Side-chain swaps in a minibinder for Immunity protein 22

The starting design is a 67-residue minibinder modelled against Immunity protein 22 from Alysiella filiformis. It meets the target mainly through its first two helices. All structures and binding outcomes here are computed predictions, not measurements.

Target: MLLTDVSKRMVAIWLGTCDRDSEAELQYMNKTGKRKSQLSKDLNSPIDLDLFLWQTTDNDEILPVEQLVKQLHCDYDVDEIVRVAKEKGVLAGNRMFSYHFSEFTENEPNKSYCGLTFIGNFKMF

Starting binder: METLIERFLRARREVKRIMREELGIEIDKAEAVSIAIAVLRGKLLEKVPPRVERRLEREVRRIVFGQ

Modelled complex:
């Protein structure tokens, strides 16, 4: 469940490798008519595009997680994000999702979000 | 008045404007967020001239942390 709380200044981070082609990836993230996107269902929240970032590596290249977060401008608590990612088995990827001013709580451990893994909630600033 | 989120979004827009004005560089949303966060965390902005870095630091902190 996603909770937006300005006072905590947290960001929720997902990392991994997309598990589908480009068209299916767009369908995961976009509404279909009036229906919620699968992403919105997976987060149990509307998606605020001012707070949500969907980032892809250059040419979909799969990079070691240290290089992945660097290429995708991950300026939060990078060392902790990398440490937790490795602990969860995410050693490389080509995607990062971030939801700013929010915390996410998983209902199901090891759930896949379009191939990404939820890493955790981290301090923005 | 303006919430912290609204101030952050305004600071993000200001980062984009400053980069365009000072360096002729059009940056995307993710890069603007990255610069704003780095400034708010007090990190040095590599690859940005010191004059531009000082302007970014001054304006982003003024917008987000207030007057």
């Amino acid at each position: 469940m996603l909770l937006t709380d300005v006072s905590k200044r947290m960001v929720a981070i997902w990392l991994g490798t997309c598990d589908r082609d480009s068209e299916a990836e767009l369908q995961y993230m976009n509404k279909t008519g009036k229906r919620k996107s699968q992403l919105s269902k997976d987060l149990n929240s509307p998606i605020d595009l001012d707070l949500f970032l969907w980032q892809t590596t250059d040419n979909d290249e799969i990079l070691p997680v240290e290089q992945l977060v660097k290429q995708l401008h991950c300026d939060y608590d990078v060392d902790e994000i990398v440490r937790v990612a490795k602990e969860k088995g995410v050693l490389a990827g080509n995607r990062m999702f971030s939801y700013h001013f929010s915390e996410f709580t998983e209902n199901e451990p090891n759930k896949s979000y379009c191939g990404l893994t939820f890493i955790g909630n981290f301090k923005m600033f | 008045m303006e919430t912290l989120i609204e101030r952050f979004l305004r600071a993000r827009r200001e980062v984009k404007r400053i980069m365009r004005e000072e360096l002729g560089i059009e940056i995307d949303k993710a890069e603007a967020v990255s610069i704003a966060i780095a400034v708010l965390r007090g990190k040095l902005l590599e690859k940005v001239p010191p004059r531009v870095e000082r302007r970014l630091e001054r304006e982003v902190r003024r917008i987000v942390f207030g007057q």

Binder helix 1 lays Leu4, Ile5 and Phe8 against a largely hydrophobic target patch that includes Val6, Phe101, Met124 and Phe125, while its Arg12 pairs with target Asp50. Helix 2 runs past target Leu53, His100, His73 and Asp75, and helix 3 reaches target Phe125. Each candidate carries swaps in the binder and is compared with the reference, the best design so far.

1. Is the predicted effect of Val33Thr on affinity positive, negative or null? Positive. Both side chains pack against target Leu53 and His100 from helix 2. Threonine keeps valine's branched shape and adds a hydroxyl, which may suit a partly polar site, although no new hydrogen bond appears. This candidate becomes the reference.

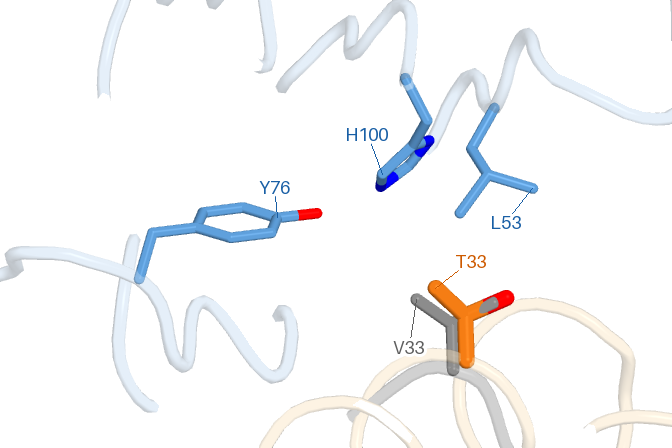
Val33Thr with target Leu53, Tyr76 and His100, showing the old side chain in gray, the new in orange and target residues in blue. Dashes in these pictures mark polar contacts in a single prediction; the text follows the consensus of the predictions, so the two can differ.

2. Should I prioritize Phe65Leu when choosing binders to make? There is no particular reason to, as predicted binding is about the same. Phenylalanine rests on target Phe125, whereas leucine only grazes it. This helix 3 contact seems to contribute little, and the reference keeps Phe65.

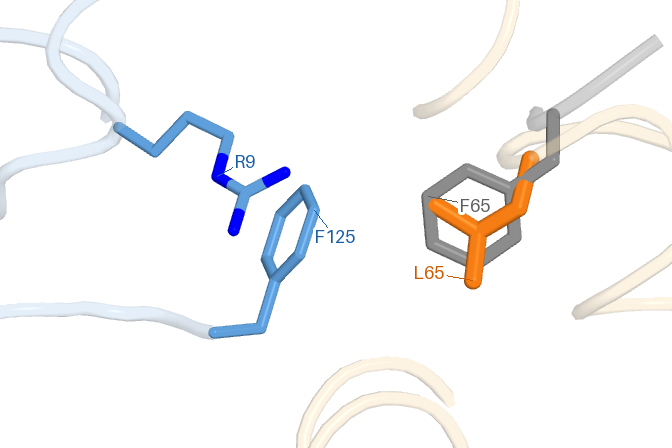
Phe65Leu with target Arg9 and Phe125.

3. Before I order Phe8Leu, does it hurt binding? Yes, predicted binding suffers badly. Binder Phe8 packs against target Phe101, and with leucine the binder cannot be placed reliably. A broad aromatic ring probably fills this patch in a way the smaller side chain cannot. The swap is dropped.

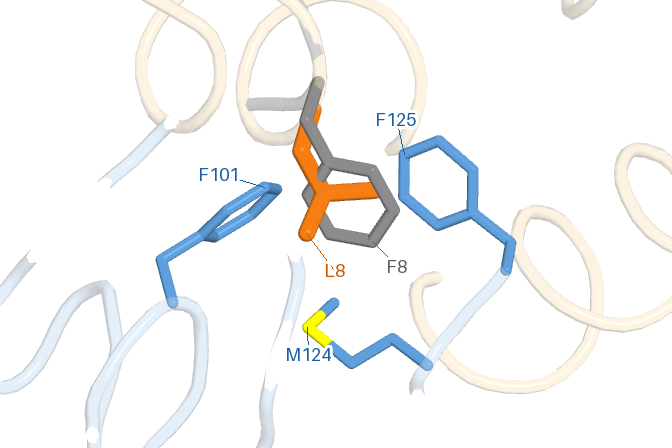
Phe8Leu, laid onto the earlier design's pose, with target Phe101, Met124 and Phe125.

4. What do Ile5Val and Lys43Pro together do to affinity? They leave it about unchanged in the prediction. Valine keeps isoleucine's contacts with target Val6 and Phe101 but no longer reaches Leu51. In the binder loop, proline gives up lysine's faint touch on target Asp75. Neither lost contact appears essential, and the reference stands.

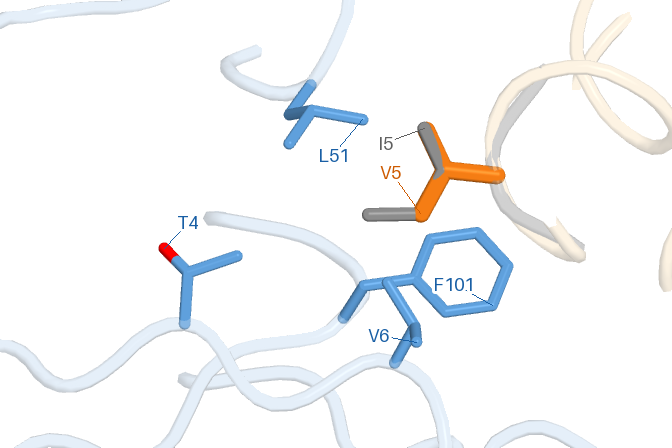
Ile5Val with target Thr4, Val6, Leu51 and Phe101.

5. What follows for target engagement from Leu4Arg with Glu31Leu? Much weaker engagement is predicted. Binder Leu4 packs against target Val6, Arg9 and Phe101, while arginine brings a positive charge close to that same Arg9. Position 31 touches target His73 either way. Repulsion and lost packing at position 4 are plausible causes, but neither swap is tested alone. Both are discarded.

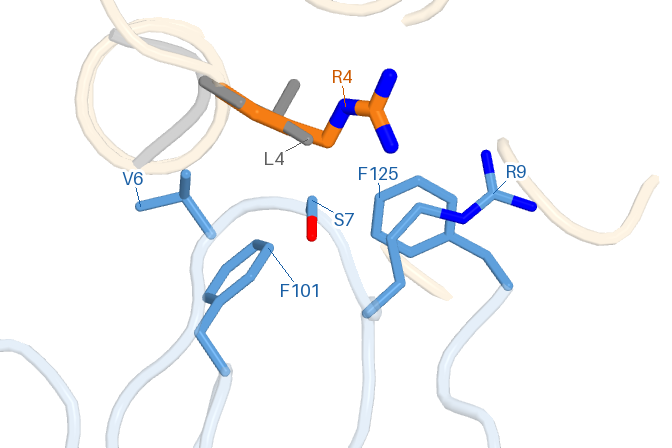
Leu4Arg with target Val6, Ser7, Arg9, Phe101 and Phe125.

6. Is the expected effect of Leu40Pro on affinity positive, negative or null? Strongly negative. Leucine packs against target Phe125, and proline makes no lasting contact. Proline also lacks the backbone hydrogen that a helix needs, so it may distort helix 2 as well. Leu40 stays.

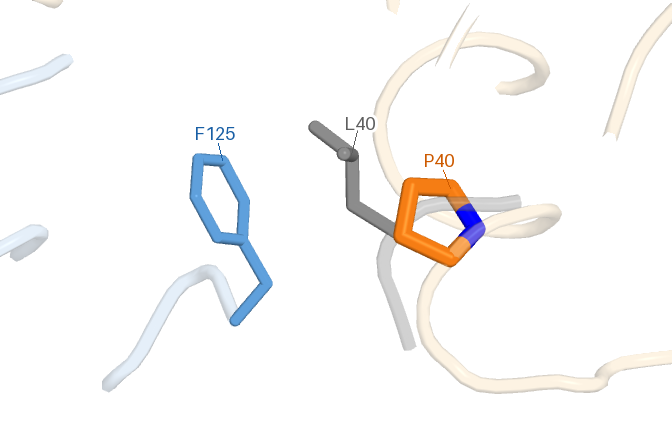
Leu40Pro with target Phe125.

7. Does Leu4Ile deserve priority? Not especially, since computed binding hardly moves. Isoleucine still packs against target Val6 and Arg9, and trades Phe101 for Phe125. The site appears to accept either shape of medium-sized hydrophobic side chain. The reference is unchanged.

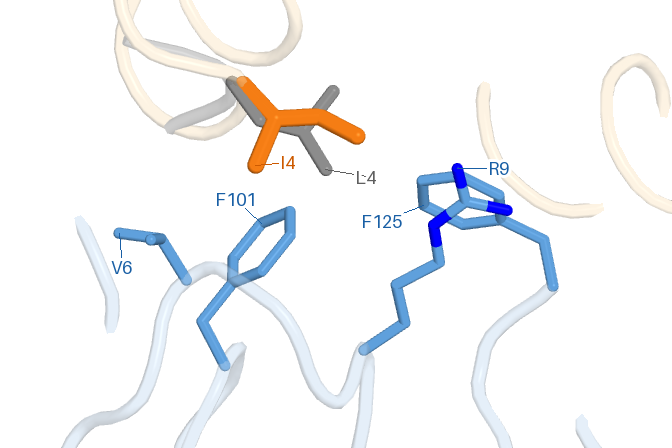
Leu4Ile with target Val6, Arg9, Phe101 and Phe125.

8. If Ala38Leu goes on the order sheet, will binding suffer? No, it is predicted to improve. Alanine has no consistent target contact, while leucine reaches from helix 2 to pack against target Asp75. Binder Arg41 also gains a hydrogen bond to the backbone of target Tyr76. The larger side chain may both extend the interface and steady that arginine. This candidate is the new reference.

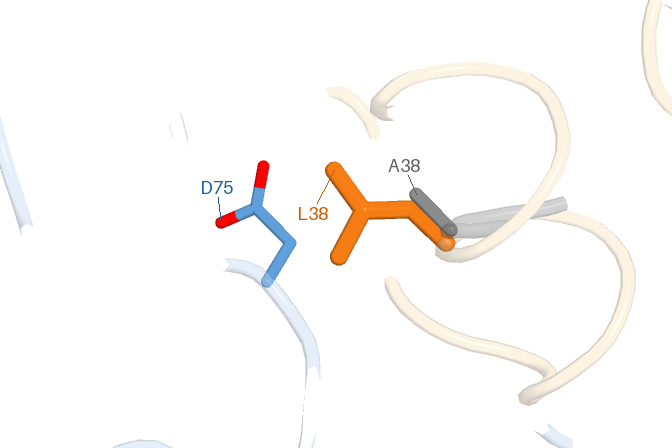
Ala38Leu with target Asp75.

9. What does Thr3Asp do to affinity? It leaves predicted affinity about where it is. Threonine, in the loop before helix 1, has no regular contact with the target, and aspartate merely brushes target Val6. That fits a position at the fringe of the interface. The reference holds.

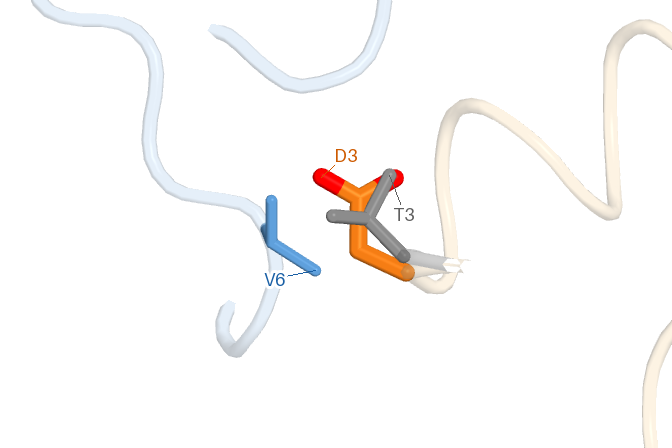
Thr3Asp with target Val6.

10. How should Ala30Tyr with Arg41Leu affect engagement? Far weaker engagement is expected, and the modelled placement becomes uncertain. In the reference, binder Ala30 sits against target Gln55. Binder Arg41 hydrogen-bonds to the backbone of target Asp75 and Tyr76 and packs against Tyr76, Met124 and Phe125. Tyrosine may be too bulky, and leucine's side chain cannot make those bonds, so either could be responsible. Neither is kept.

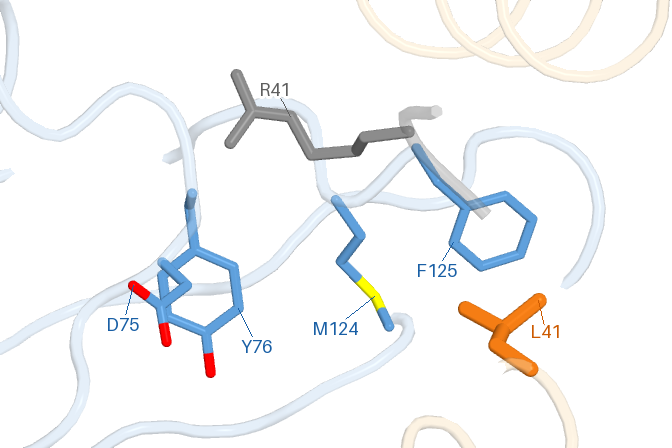
Arg41Leu, laid onto the earlier design's pose, with target Asp75, Tyr76, Met124 and Phe125.

11. Is the combined effect of Phe8Lys and Ser34Met positive, negative or null? Sharply negative by prediction, with no dependable binding arrangement. Lysine puts a charge where the binder's ring meets target Phe101, Met124 and Phe125. Methionine replaces a small serine that touches target His73 and hydrogen-bonds to Asp75. Since Phe8Leu alone is so costly, losing the ring could be enough, leaving the share of Ser34Met unknown. The pair is dropped.

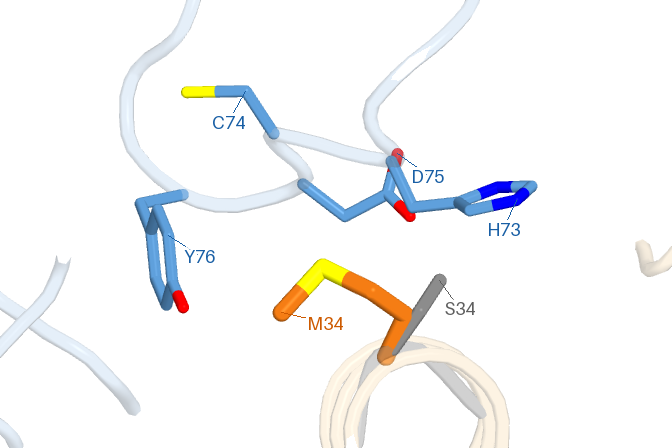
Ser34Met, laid onto the earlier design's pose, with target His73, Cys74, Asp75 and Tyr76.

12. Should I prioritize Arg12His with Leu40Met? No, deprioritize the pair, as predicted binding falls steeply. The shorter histidine loses arginine's hydrogen bond to the backbone of target Asp50. Methionine still meets target Phe125, but binder Arg41 loses its packing on target Tyr76 and binder Phe65 leaves Phe125. The missing bond and the looser packing may both matter. The reference stays.

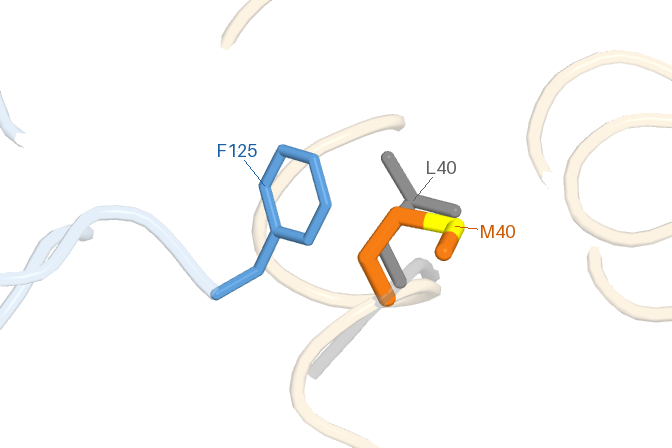
Leu40Met with target Phe125.

13. Before I order Leu9Ile with Thr33Val, do they hurt binding? Yes, predicted binding drops. Position 9 still touches target Asp50, and position 33 still touches target Leu53 and His100. Binder Arg12 gains a salt bridge to Asp50, but binder Ile5 loses target Leu51 and binder Arg41 loses packing on target Tyr76 and Met124. Undoing the helpful Val33Thr is a likely contributor, though Leu9Ile may share the blame. Neither swap carries forward.

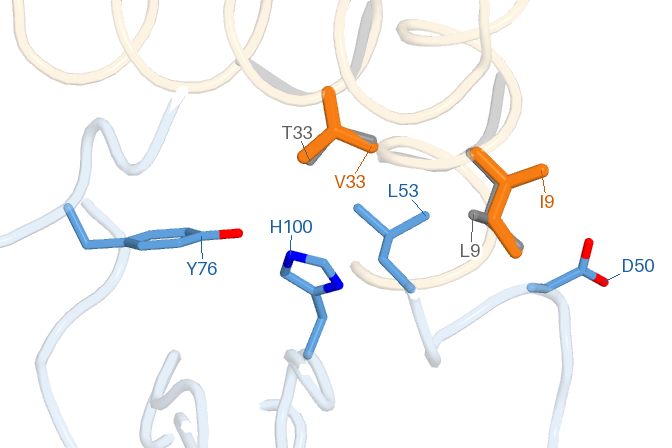
Thr33Val and Leu9Ile with target Asp50, Leu53, Tyr76 and His100.

14. What does Ile37Val do to affinity? Very little, as modelled. Isoleucine packs against target Tyr76 and Met124, while valine, one carbon smaller, keeps only Tyr76. This part of helix 2 seems to tolerate a little trimming. The reference retains Ile37.

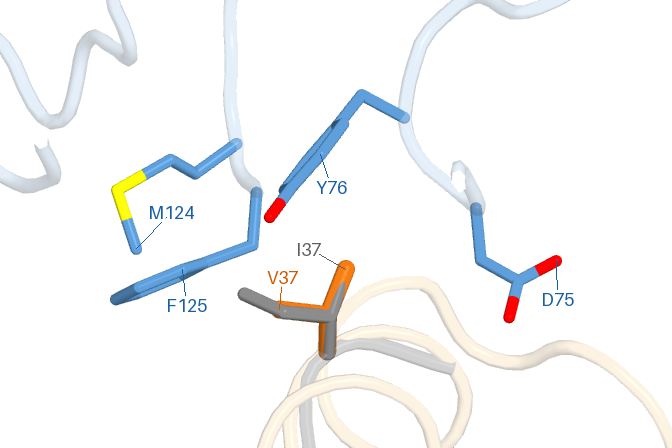
Ile37Val with target Asp75, Tyr76, Met124 and Phe125.

15. What do Thr3Asp and Leu44Pro mean for engagement? Stronger engagement is predicted. Aspartate again just grazes target Val6, and position 44 has no stable target contact before or after, so the contacts do not explain the gain. Thr3Asp alone is neutral on this reference, which points to the proline or the combination. Proline may stiffen the loop after helix 2. Both swaps enter the reference.

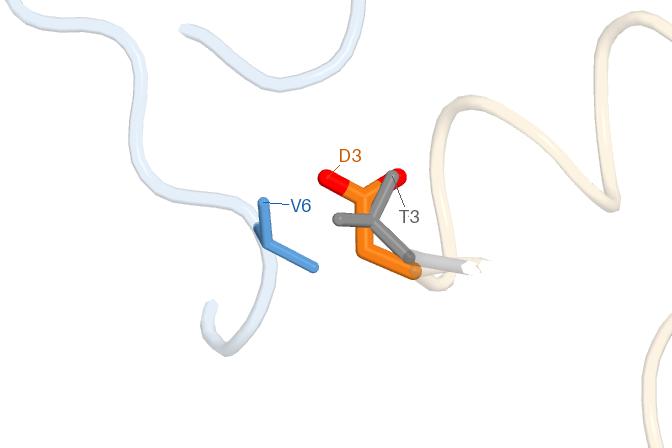
Thr3Asp with target Val6.

16. Do Ala36Val and Phe65Leu have a positive, negative or null effect on affinity? Roughly null, in the prediction. Position 36 stays off the interface with either side chain. Binder residues 64 and 65 both lose target Phe125, and binder Arg41 loses target Met124. The small consequence again suggests that helix 3 contacts are secondary. The reference stands.

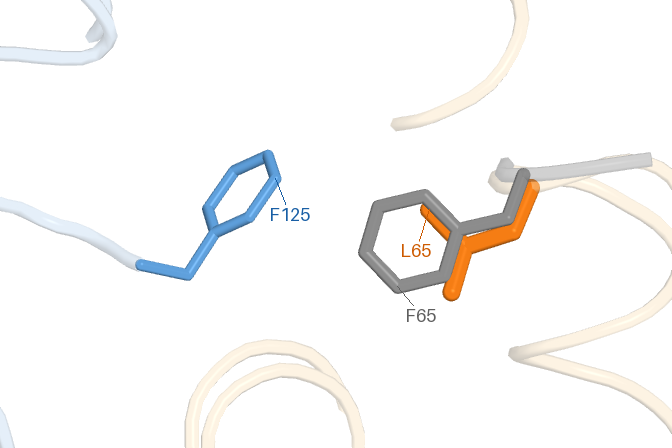
Phe65Leu with target Phe125.

The best design overall is candidate 15, carrying Thr3Asp, Val33Thr, Ala38Leu and Leu44Pro. It is predicted to bind far better than the start, and its interface is modelled with confidence.

Final binder: MEDLIERFLRARREVKRIMREELGIEIDKAEATSIAILVLRGKPLEKVPPRVERRLEREVRRIVFGQ

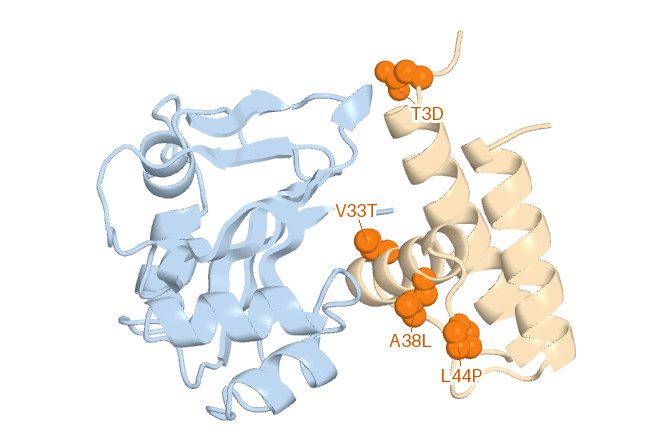
The whole final complex, with the target in pale blue, the binder in pale orange and side chains that differ from the start as orange spheres.

What does this target want from a binder? The predictions favor hydrophobic cover for target Val6, Phe101, Met124 and Phe125: an aromatic ring at binder position 8, leucine or isoleucine at 4, and leucine at 40. Positions 5, 37 and 65 tolerate somewhat smaller hydrophobic side chains. Along helix 2, they favor threonine at 33 against target Leu53 and His100, and leucine at 38 against target Asp75. Proline at loop position 44 is favored alongside Asp3.

They also support keeping binder Arg12, Ser34 and Arg41 for their hydrogen bonds to target Asp50, Asp75 and Tyr76, and a small residue at 30, although these positions change only in paired swaps. The changes to avoid are removing the ring at 8, putting proline inside helix 2 and, less certainly, placing a positive charge beside target Arg9.